Target, a RelE/ParE family toxin of a type II toxin-antitoxin system from Eubacteriales: MAKVQISPLAQQDMLNIRQYIETELGNPVAARRTVERILKAVRQLEQFPLSGAPLQYNGVDTGYRYVTSGNYVAFYIGTHTTAQVVRVLYGRRDTIRILLGHSFQPEETEEDIE

Starting nanobody (VHH): QWQLVESGGGLVQAGGSLRLSCTASGFTVSLVVMGWYRQTAGNEREWVAAIGLGDSTNYADSVKGRFTISRDNAKNTVYLQMNSLKPEDTAVYYCAAIDLFPPDGGGPIQYWGQGTPVTVSS

In silico complex, binder last:
């Protein structure tokens, strides 16, 4: 089993996601469900730390990988024995569009955040 | 604060070689995507080469087979080995570091050195 760690910045990302859905969208059930689904996707890295797609930028492998959960993307650095999650970002952010282009197609939902 | 200092430029005959160096401070070169760009007067900077965290490399078509990007983590330095130089390679060469995940959540940010001039005479 690989050791999965979630960085302080990624923890704050998930807290921000929960808070937005709960308060701005008024949906505390969806907020909890969304965070639980992200954590489930990240937990699978315990068994398969290299299973995430490699992140490319300007035609090079950056050394980051990512997994998706609905409209959210978790970016991480993986080895055979570890996975360190560095960010969890909403798929409609400009960062995701620049980094992933059309490789990721987020859906319109009531859970959307900027 | 991220700083990059290029060196190794100069005047060289066509067919010759140069090795450019880029020493970083304020960050670790093995933890970011590093690249080389070049610029001639009146033109935008042109991408030349990049190296990722796992030492994946890529090159512009105009330099493939002649230029090699590499990294020395102990010296926190990135290199561009330029072989079989042509007059068309004459430019100011810039090192770049790419912050893929800036804290504000915007798109990737590139940080630049001051540049090192390379002149290839015929």
């Amino acid at each position: 089993m690989a050791k999965v760690q979630i960085s302080p910045l990624a923890q704050q990302d998930m807290l921000n996601i929960r808070q937005y859905i709960e308060t701005e969208l008024g949906n505390p059930v969806a907020a909890r469900r969304t965070v639980e689904r992200i954590l489930k996707a990240v937990r699978q890295l315990e068994q398969f730390p290299l299973s995430g797609a490699p992140l490319q930028y300007n035609g090079v492998d950056t050394g980051y990988r990512y997994v998706t959960s609905g409209n959210y993307v978790a970016f991480y650095i993986g080895t055979h024995t570890t996975a360190q999650v560095v960010r969890v970002l909403y798929g409609r952010r400009d960062t995701i569009r620049i980094l992933l282009g059309h490789s990721f197609q987020p859906e319109e939902t009531e859970e959307d955040i900027e | 604060q991220w700083q990059l200092v290029e060196s190794g430029g100069g005047l060289v005959q066509a067919g010759g070689s140069l090795r450019l160096s880029c020493t970083a401070s304020g960050f670790t070169v093995s933890l970011v995507v590093m690249g080389w760009y070049r610029q001639t007067a009146g033109n935008e900077r042109e991408w030349v080469a990049a190296i990722g965290l796992g030492d994946s490399t890529n090159y512009a078509d105009s330099v493939k087979g002649r230029f090699t990007i590499s990294r020395d983590n102990a010296k926190n330095t990135v290199y561009l080995q330029m072989n079989s130089l042509k007059p068309e390679d004459t430019a100011v060469y810039y090192c770049a570091a790419i912050d893929l995940f800036p804290p504000d959540g915007g798109g990737p940010i590139q940080y630049w050195g001051q540049g090192t001039p390379v002149t290839v005479s015929s």

The site combines a target loop around Tyr57 to Tyr64, strand residues Phe75, Val86 and Arg87, and a helix carrying Thr95, Ile98 and Leu99. The binder's CDR2 lies along the loop, while CDR3 reaches all three elements. Numbering is sequential along each chain and follows no antibody scheme.

All structures and outcomes here come from computation, with nothing measured experimentally. Each mutant is made from, and compared with, the template, meaning the best design so far. Edits are always to the binder.

## Positions 56, 58 and 101

With p.Ser56Tyr, p.Asn58Thr and p.Phe101Tyr, the mutant ranks far lower. In the template, binder Ser56 hydrogen-bonds to the backbone of target Asp61, binder Asn58 rests on target Gly59, and Phe101 sits among target Tyr64, Phe75, Val86, Arg87 and Leu99. A hydroxyl may be unwelcome in that largely nonpolar pocket, but the mutant cannot be placed reliably and no edit is isolated.

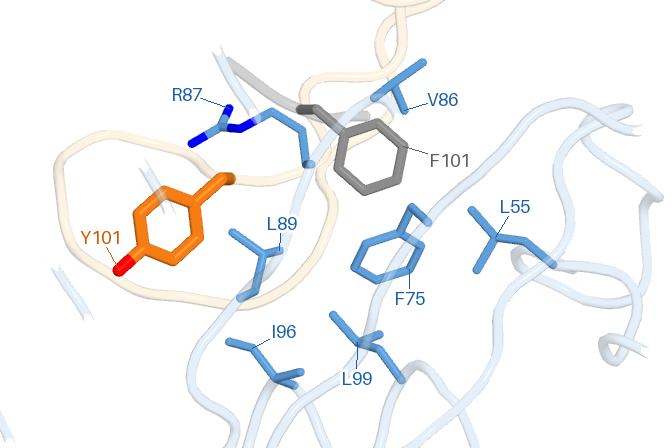
The p.Phe101Tyr edit, old side chain gray and new orange, with target residues including Phe75, Val86 and Leu99 in blue. The close-ups each come from a single predicted structure, whose polar contacts are dashed; the description keeps to bonds found in a majority of the models.

## Position 101

On its own, p.Phe101Ser gives a mutant predicted to bind more weakly. Its binding geometry is uncertain, but a small polar serine probably cannot fill the hydrophobic pocket that the phenyl ring occupies.

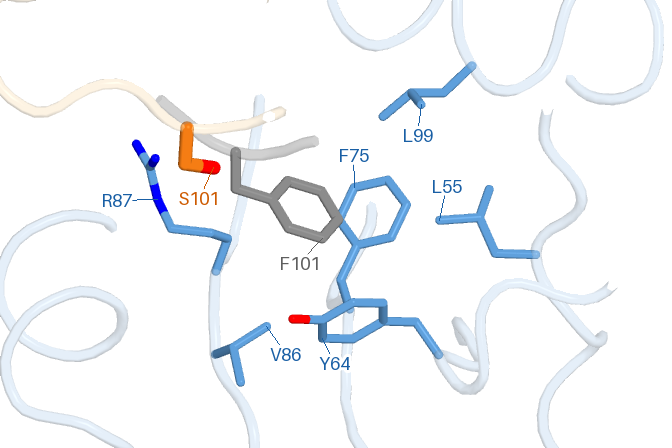
The p.Phe101Ser mutant laid onto the template's pose, near target Tyr64, Phe75, Val86 and Leu99.

## Positions 52, 53 and 57

The combination of p.Gly52Arg, p.Leu53Trp and p.Thr57Ala ranks lower. Binder Leu53 pairs its backbone with target Thr62 and lies against Thr62 and Tyr64, while binder Gly52 and Thr57 only graze the loop. Two bulky replacements could crowd this close approach, though there is no dependable model of the mutant complex to show it.

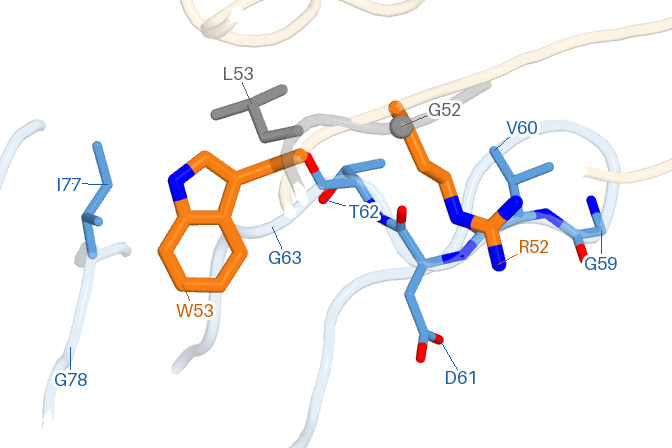
The p.Leu53Trp and p.Gly52Arg edits overlaid on the template's pose, beside target Gly59 to Gly63 and Ile77.

## Positions 56, 57 and 107

Together, p.Ser56Asp, p.Thr57Ile and p.Gly107Ala leave the rank about the same, and the template is kept. The aspartate gives up serine's hydrogen bond and brings a negative charge near target Asp61, but gains contact with target Gly63, perhaps in compensation. Binder Ile57 has no lasting contact, and Ala107 brushes target Thr95 and Ile98 as glycine does.

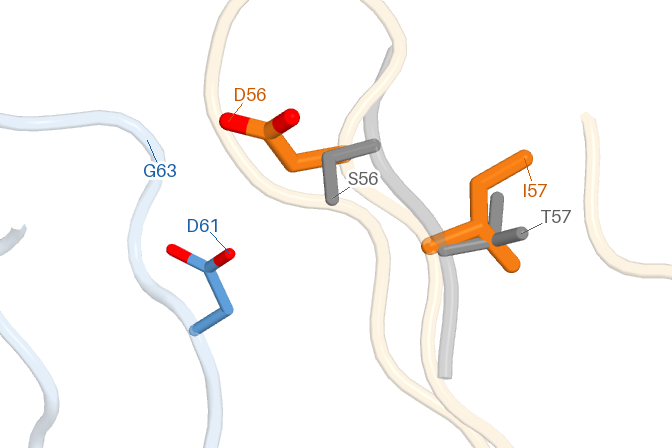
The p.Ser56Asp and p.Thr57Ile edits near target Asp61 and Gly63, with the template laid onto the mutant's pose.

## Positions 58, 102 and 106

A mutant carrying p.Asn58Met, p.Pro102Met and p.Gly106Thr is predicted to bind far more weakly. In the template, Asn58 touches target Gly59, and the backbones of Pro102 and Gly106 hydrogen-bond to target Arg87 and Thr95, respectively. Replacing both a proline and a glycine might reshape CDR3, but without a trustworthy pose the cause stays open.

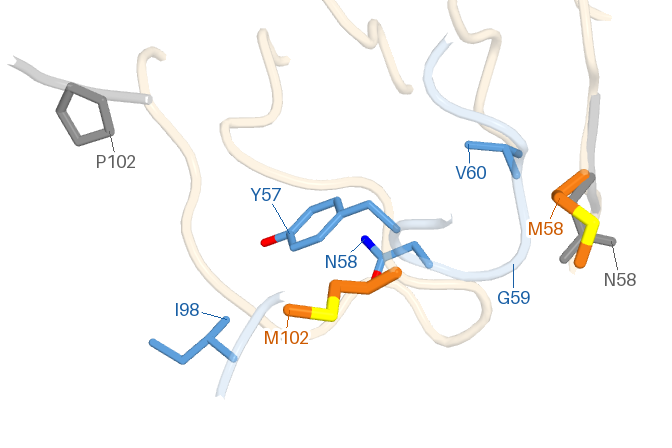
The p.Asn58Met and p.Pro102Met edits superposed on the template's pose, with target Tyr57 to Val60 and Ile98.

## Position 110

Predicted binding is essentially unchanged by p.Gln110Phe, which is not retained. The ring settles against target Tyr57, which glutamine hardly reaches, and binder Asn58 gains a hydrogen bond to the backbone of target Gly59. Added contacts evidently need not raise the rank.

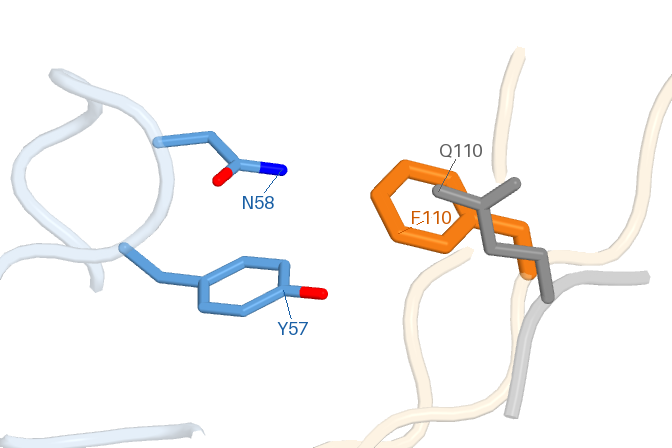
The p.Gln110Phe edit beside target Tyr57 and Asn58.

## Position 106

The p.Gly106Glu mutant is predicted to bind more tightly and becomes the template. Glycine offers only a backbone hydrogen bond to target Thr95. Glutamate lies against target Arg93 and Asp94, forms a salt bridge with Arg93, and hydrogen-bonds to both the backbone and side chain of Thr95. An acid plausibly suits this spot because a positive charge and hydrogen-bond donors meet at the start of the helix. Elsewhere, binder Phe101 gains contact with target Thr95 and Pro103 with target Leu9, while Gly105 loses its bond to target Arg93.

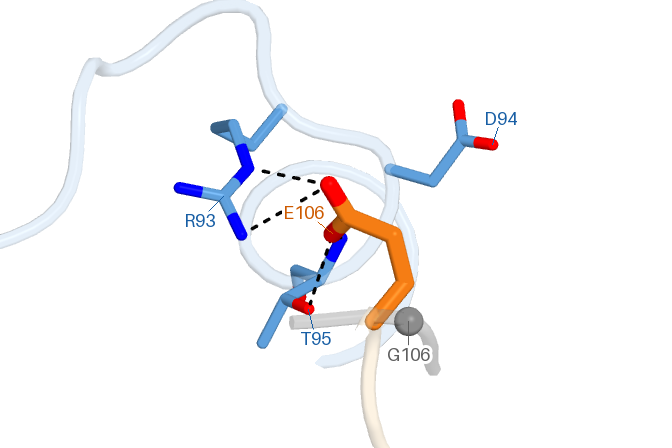
The p.Gly106Glu edit with target Arg93, Asp94 and Thr95.

## Positions 52, 58 and 98

Introducing p.Gly52Trp, p.Asn58Tyr and p.Ile98Phe ranks the design far lower. In the template, Gly52 skims target Val60 to Thr62, binder Asn58 bonds to the backbone of the target's own Asn58, and binder Ile98 leans on target Tyr57. Three aromatic rings may be too much bulk along this loop, although no convincing complex emerges to distinguish their effects.

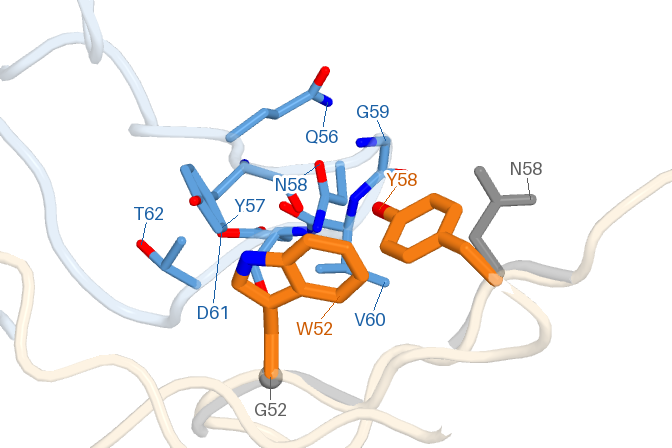
The p.Gly52Trp and p.Asn58Tyr edits laid onto the template's pose, along target Gln56 to Thr62.

## Position 103

With p.Pro103Tyr, the mutant ranks about level and is set aside. Either ring contacts target Leu9, so tyrosine seems to do much the same job as proline. Binder Phe101 loses a contact with target Leu55 at no evident net cost.

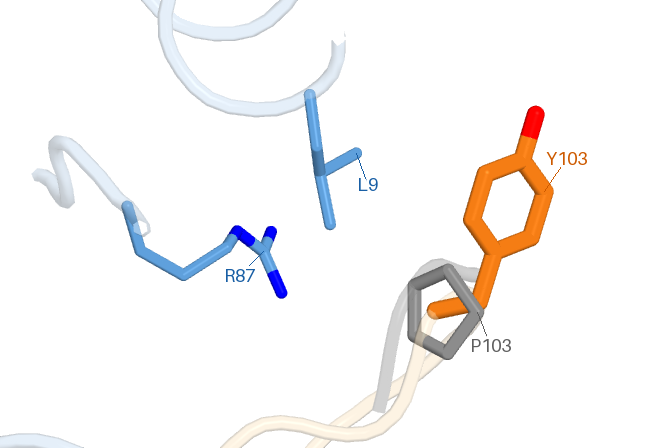
The p.Pro103Tyr edit near target Leu9 and Arg87.

## Position 102

Weaker binding is predicted for p.Pro102Glu. The backbone bond to target Arg87 survives, but binder Pro103 leaves target Leu9 and Glu106 loses its packing and salt bridge with target Arg93. New backbone bonds from binder Asp104 and Gly105 to target Arg93 and Thr95 apparently do not compensate. Proline may serve to hold its CDR3 neighbours in position.

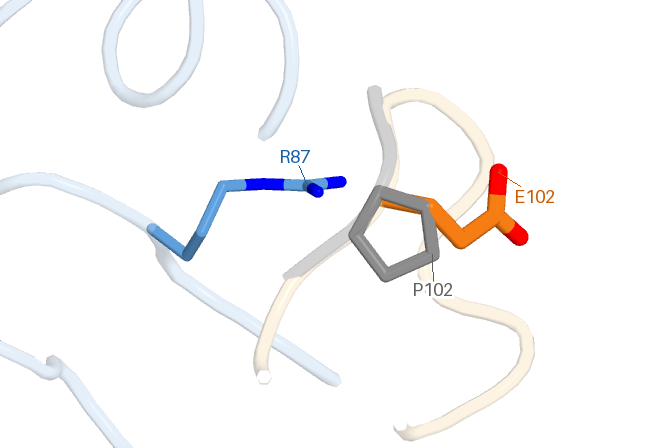
The p.Pro102Glu edit beside target Arg87.

## Positions 32, 53 and 56

The mutant with p.Val32Phe, p.Leu53Ile and p.Ser56Gly ranks higher, and all three edits join the template. Binder Ile53 preserves the backbone pairing with target Thr62 and now packs against target Gly63 and Ile77 as well as Tyr64. Gly56 gives up serine's packing and its bond to target Asp61, while binder Asn58 gains contact with target Val60. Neither residue at binder position 32 engages the target consistently. A better fit of the branched isoleucine is plausible, but the credit cannot be assigned to one edit.

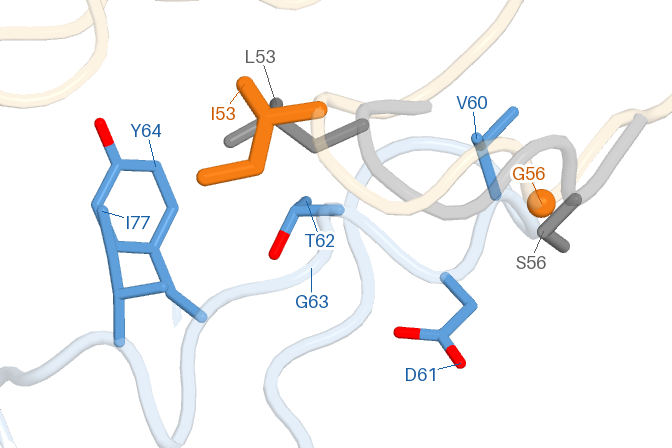
The p.Leu53Ile and p.Ser56Gly edits with target Val60 to Tyr64 and Ile77.

## Position 29

After p.Val29Phe, the design is predicted to bind more tightly and takes over as the template. Neither side chain makes sustained contact with the target. Nearby, binder Leu31 gains a backbone hydrogen bond to target Tyr64, while binder Asn58 loses target Val60 and Phe101 loses target Leu55 and Thr95. The effect may be indirect, through the shape of CDR1, and the contacts do not fully explain it.

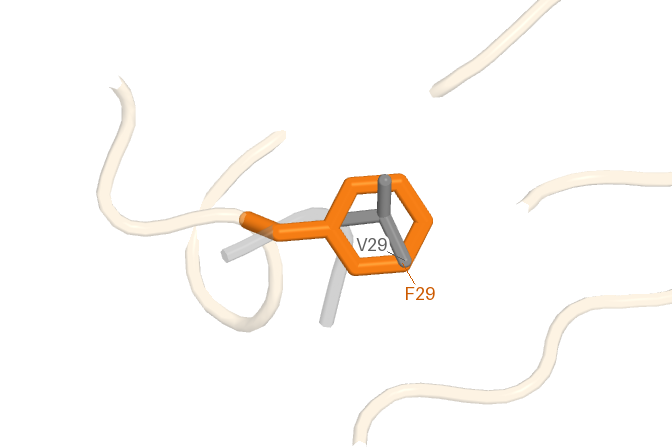
The p.Val29Phe edit, with no target residue close enough to draw.

## Position 53

The p.Ile53Tyr mutant ranks lower. Tyrosine retains the backbone pairing with target Thr62 and the contact with Ile77, but loses target Gly63 and Tyr64. Binder Phe101 regains target Thr95 without rescuing the result. Since leucine and isoleucine both reach Tyr64, an aliphatic side chain appears to fit better than a large ring.

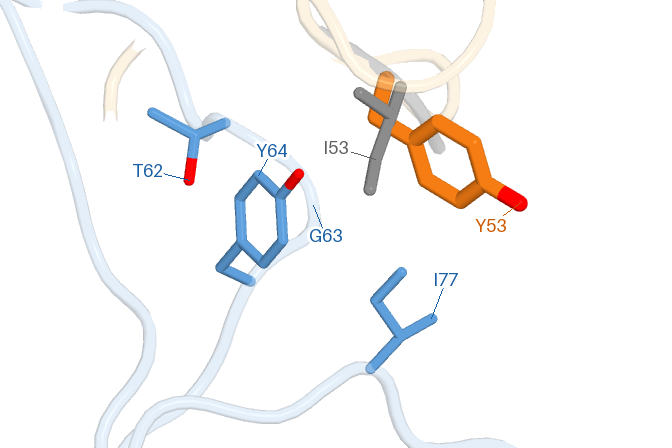
The p.Ile53Tyr edit among target Thr62, Gly63, Tyr64 and Ile77.

## Position 54

The rank hardly moves with p.Gly54Thr, so glycine stays. Both residues only brush the target near Gly63, suggesting that a side chain here has little to grip. Binder Ala50 also loses its contact with target Val60.

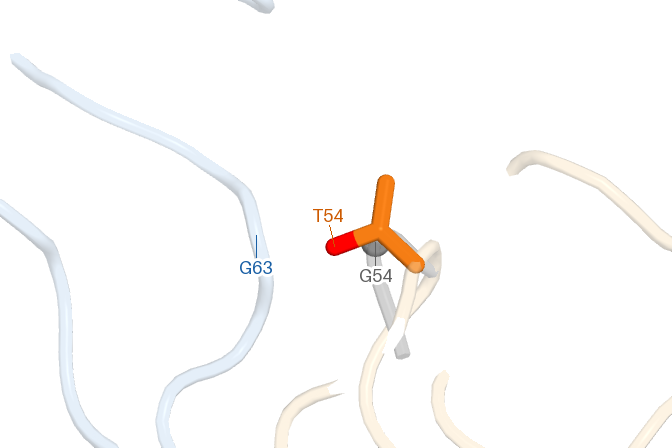
The p.Gly54Thr edit next to target Gly63.

## Position 108

With p.Pro108Met, the nanobody is predicted to bind more weakly. Proline nestles between target Tyr57, Ile98 and Leu99, whereas methionine holds only Tyr57. Binder Leu100 also loses target Leu99 and Glu106 its salt bridge, although Phe101 regains target Leu55. The compact ring probably both fills the space between loop and helix and braces CDR3.

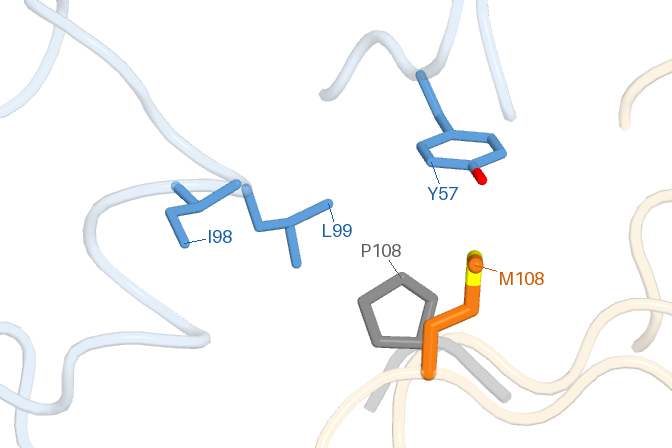
The p.Pro108Met edit with target Tyr57, Ile98 and Leu99.

## Positions 54, 108 and 110

Combining p.Gly54Lys, p.Pro108Leu and p.Gln110Lys yields a mutant that ranks lower. Binder Lys54 touches target Gly63 and bonds to the backbone of target Gly78, while Lys110 finds no stable partner. Leu108, like methionine, keeps target Tyr57 but loses Ile98 and Leu99. Contacts along the target loop rearrange, and binder Pro102 loses its bond to target Arg87. The repeated loss of helix contact suggests position 108 is involved, though this mutant does not isolate it.

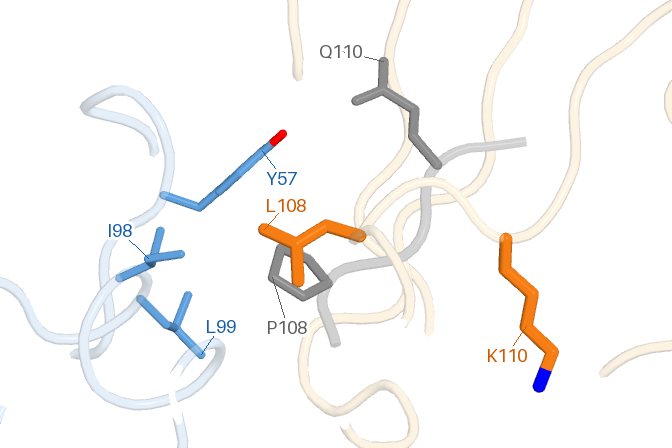
The p.Pro108Leu and p.Gln110Lys edits with target Tyr57, Ile98 and Leu99.

## The design and what the target favors

The best design overall: QWQLVESGGGLVQAGGSLRLSCTASGFTFSLFVMGWYRQTAGNEREWVAAIGIGDGTNYADSVKGRFTISRDNAKNTVYLQMNSLKPEDTAVYYCAAIDLFPPDGEGPIQYWGQGTPVTVSS

It carries p.Val29Phe, p.Val32Phe, p.Leu53Ile, p.Ser56Gly and p.Gly106Glu, ranks far higher than the start, and has a confidently modelled interface.

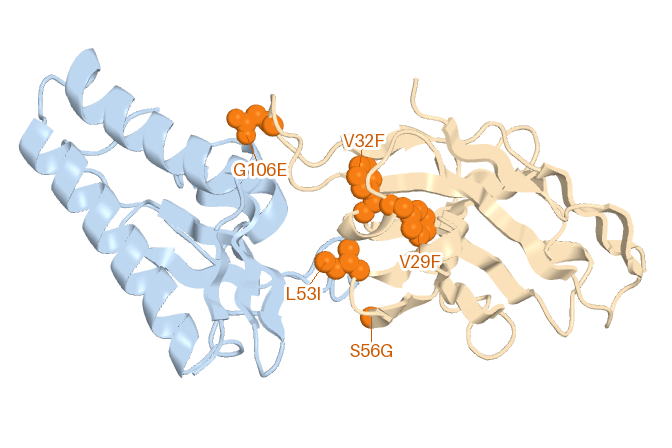
The whole final complex, target pale blue and binder pale orange, with side chains that differ from the start as orange spheres.

The predictions favor a largely nonpolar CDR3 with one well-placed acid. Binder Phe101 fills the pocket around target Phe75, Val86 and Leu99, while binder Ile98 and Leu100 cover target Tyr57. Glu106 meets target Arg93 and Thr95. Prolines are preferred at binder positions 102 and 108, where each single replacement tried costs that salt bridge.

In CDR2, they favor a branched aliphatic residue at 53, its backbone paired with target Thr62, and modestly sized neighbours. In CDR1, phenylalanine at 29 helps without a steady target contact of its own. The changes tried at binder positions 54, 103 and 110 offer little. Avoid a small polar residue at 101, tyrosine at 53 and the loss of either key proline. Be wary too of bulk at 52 and of replacing binder Asn58, though that evidence comes only from combined edits with uncertain poses.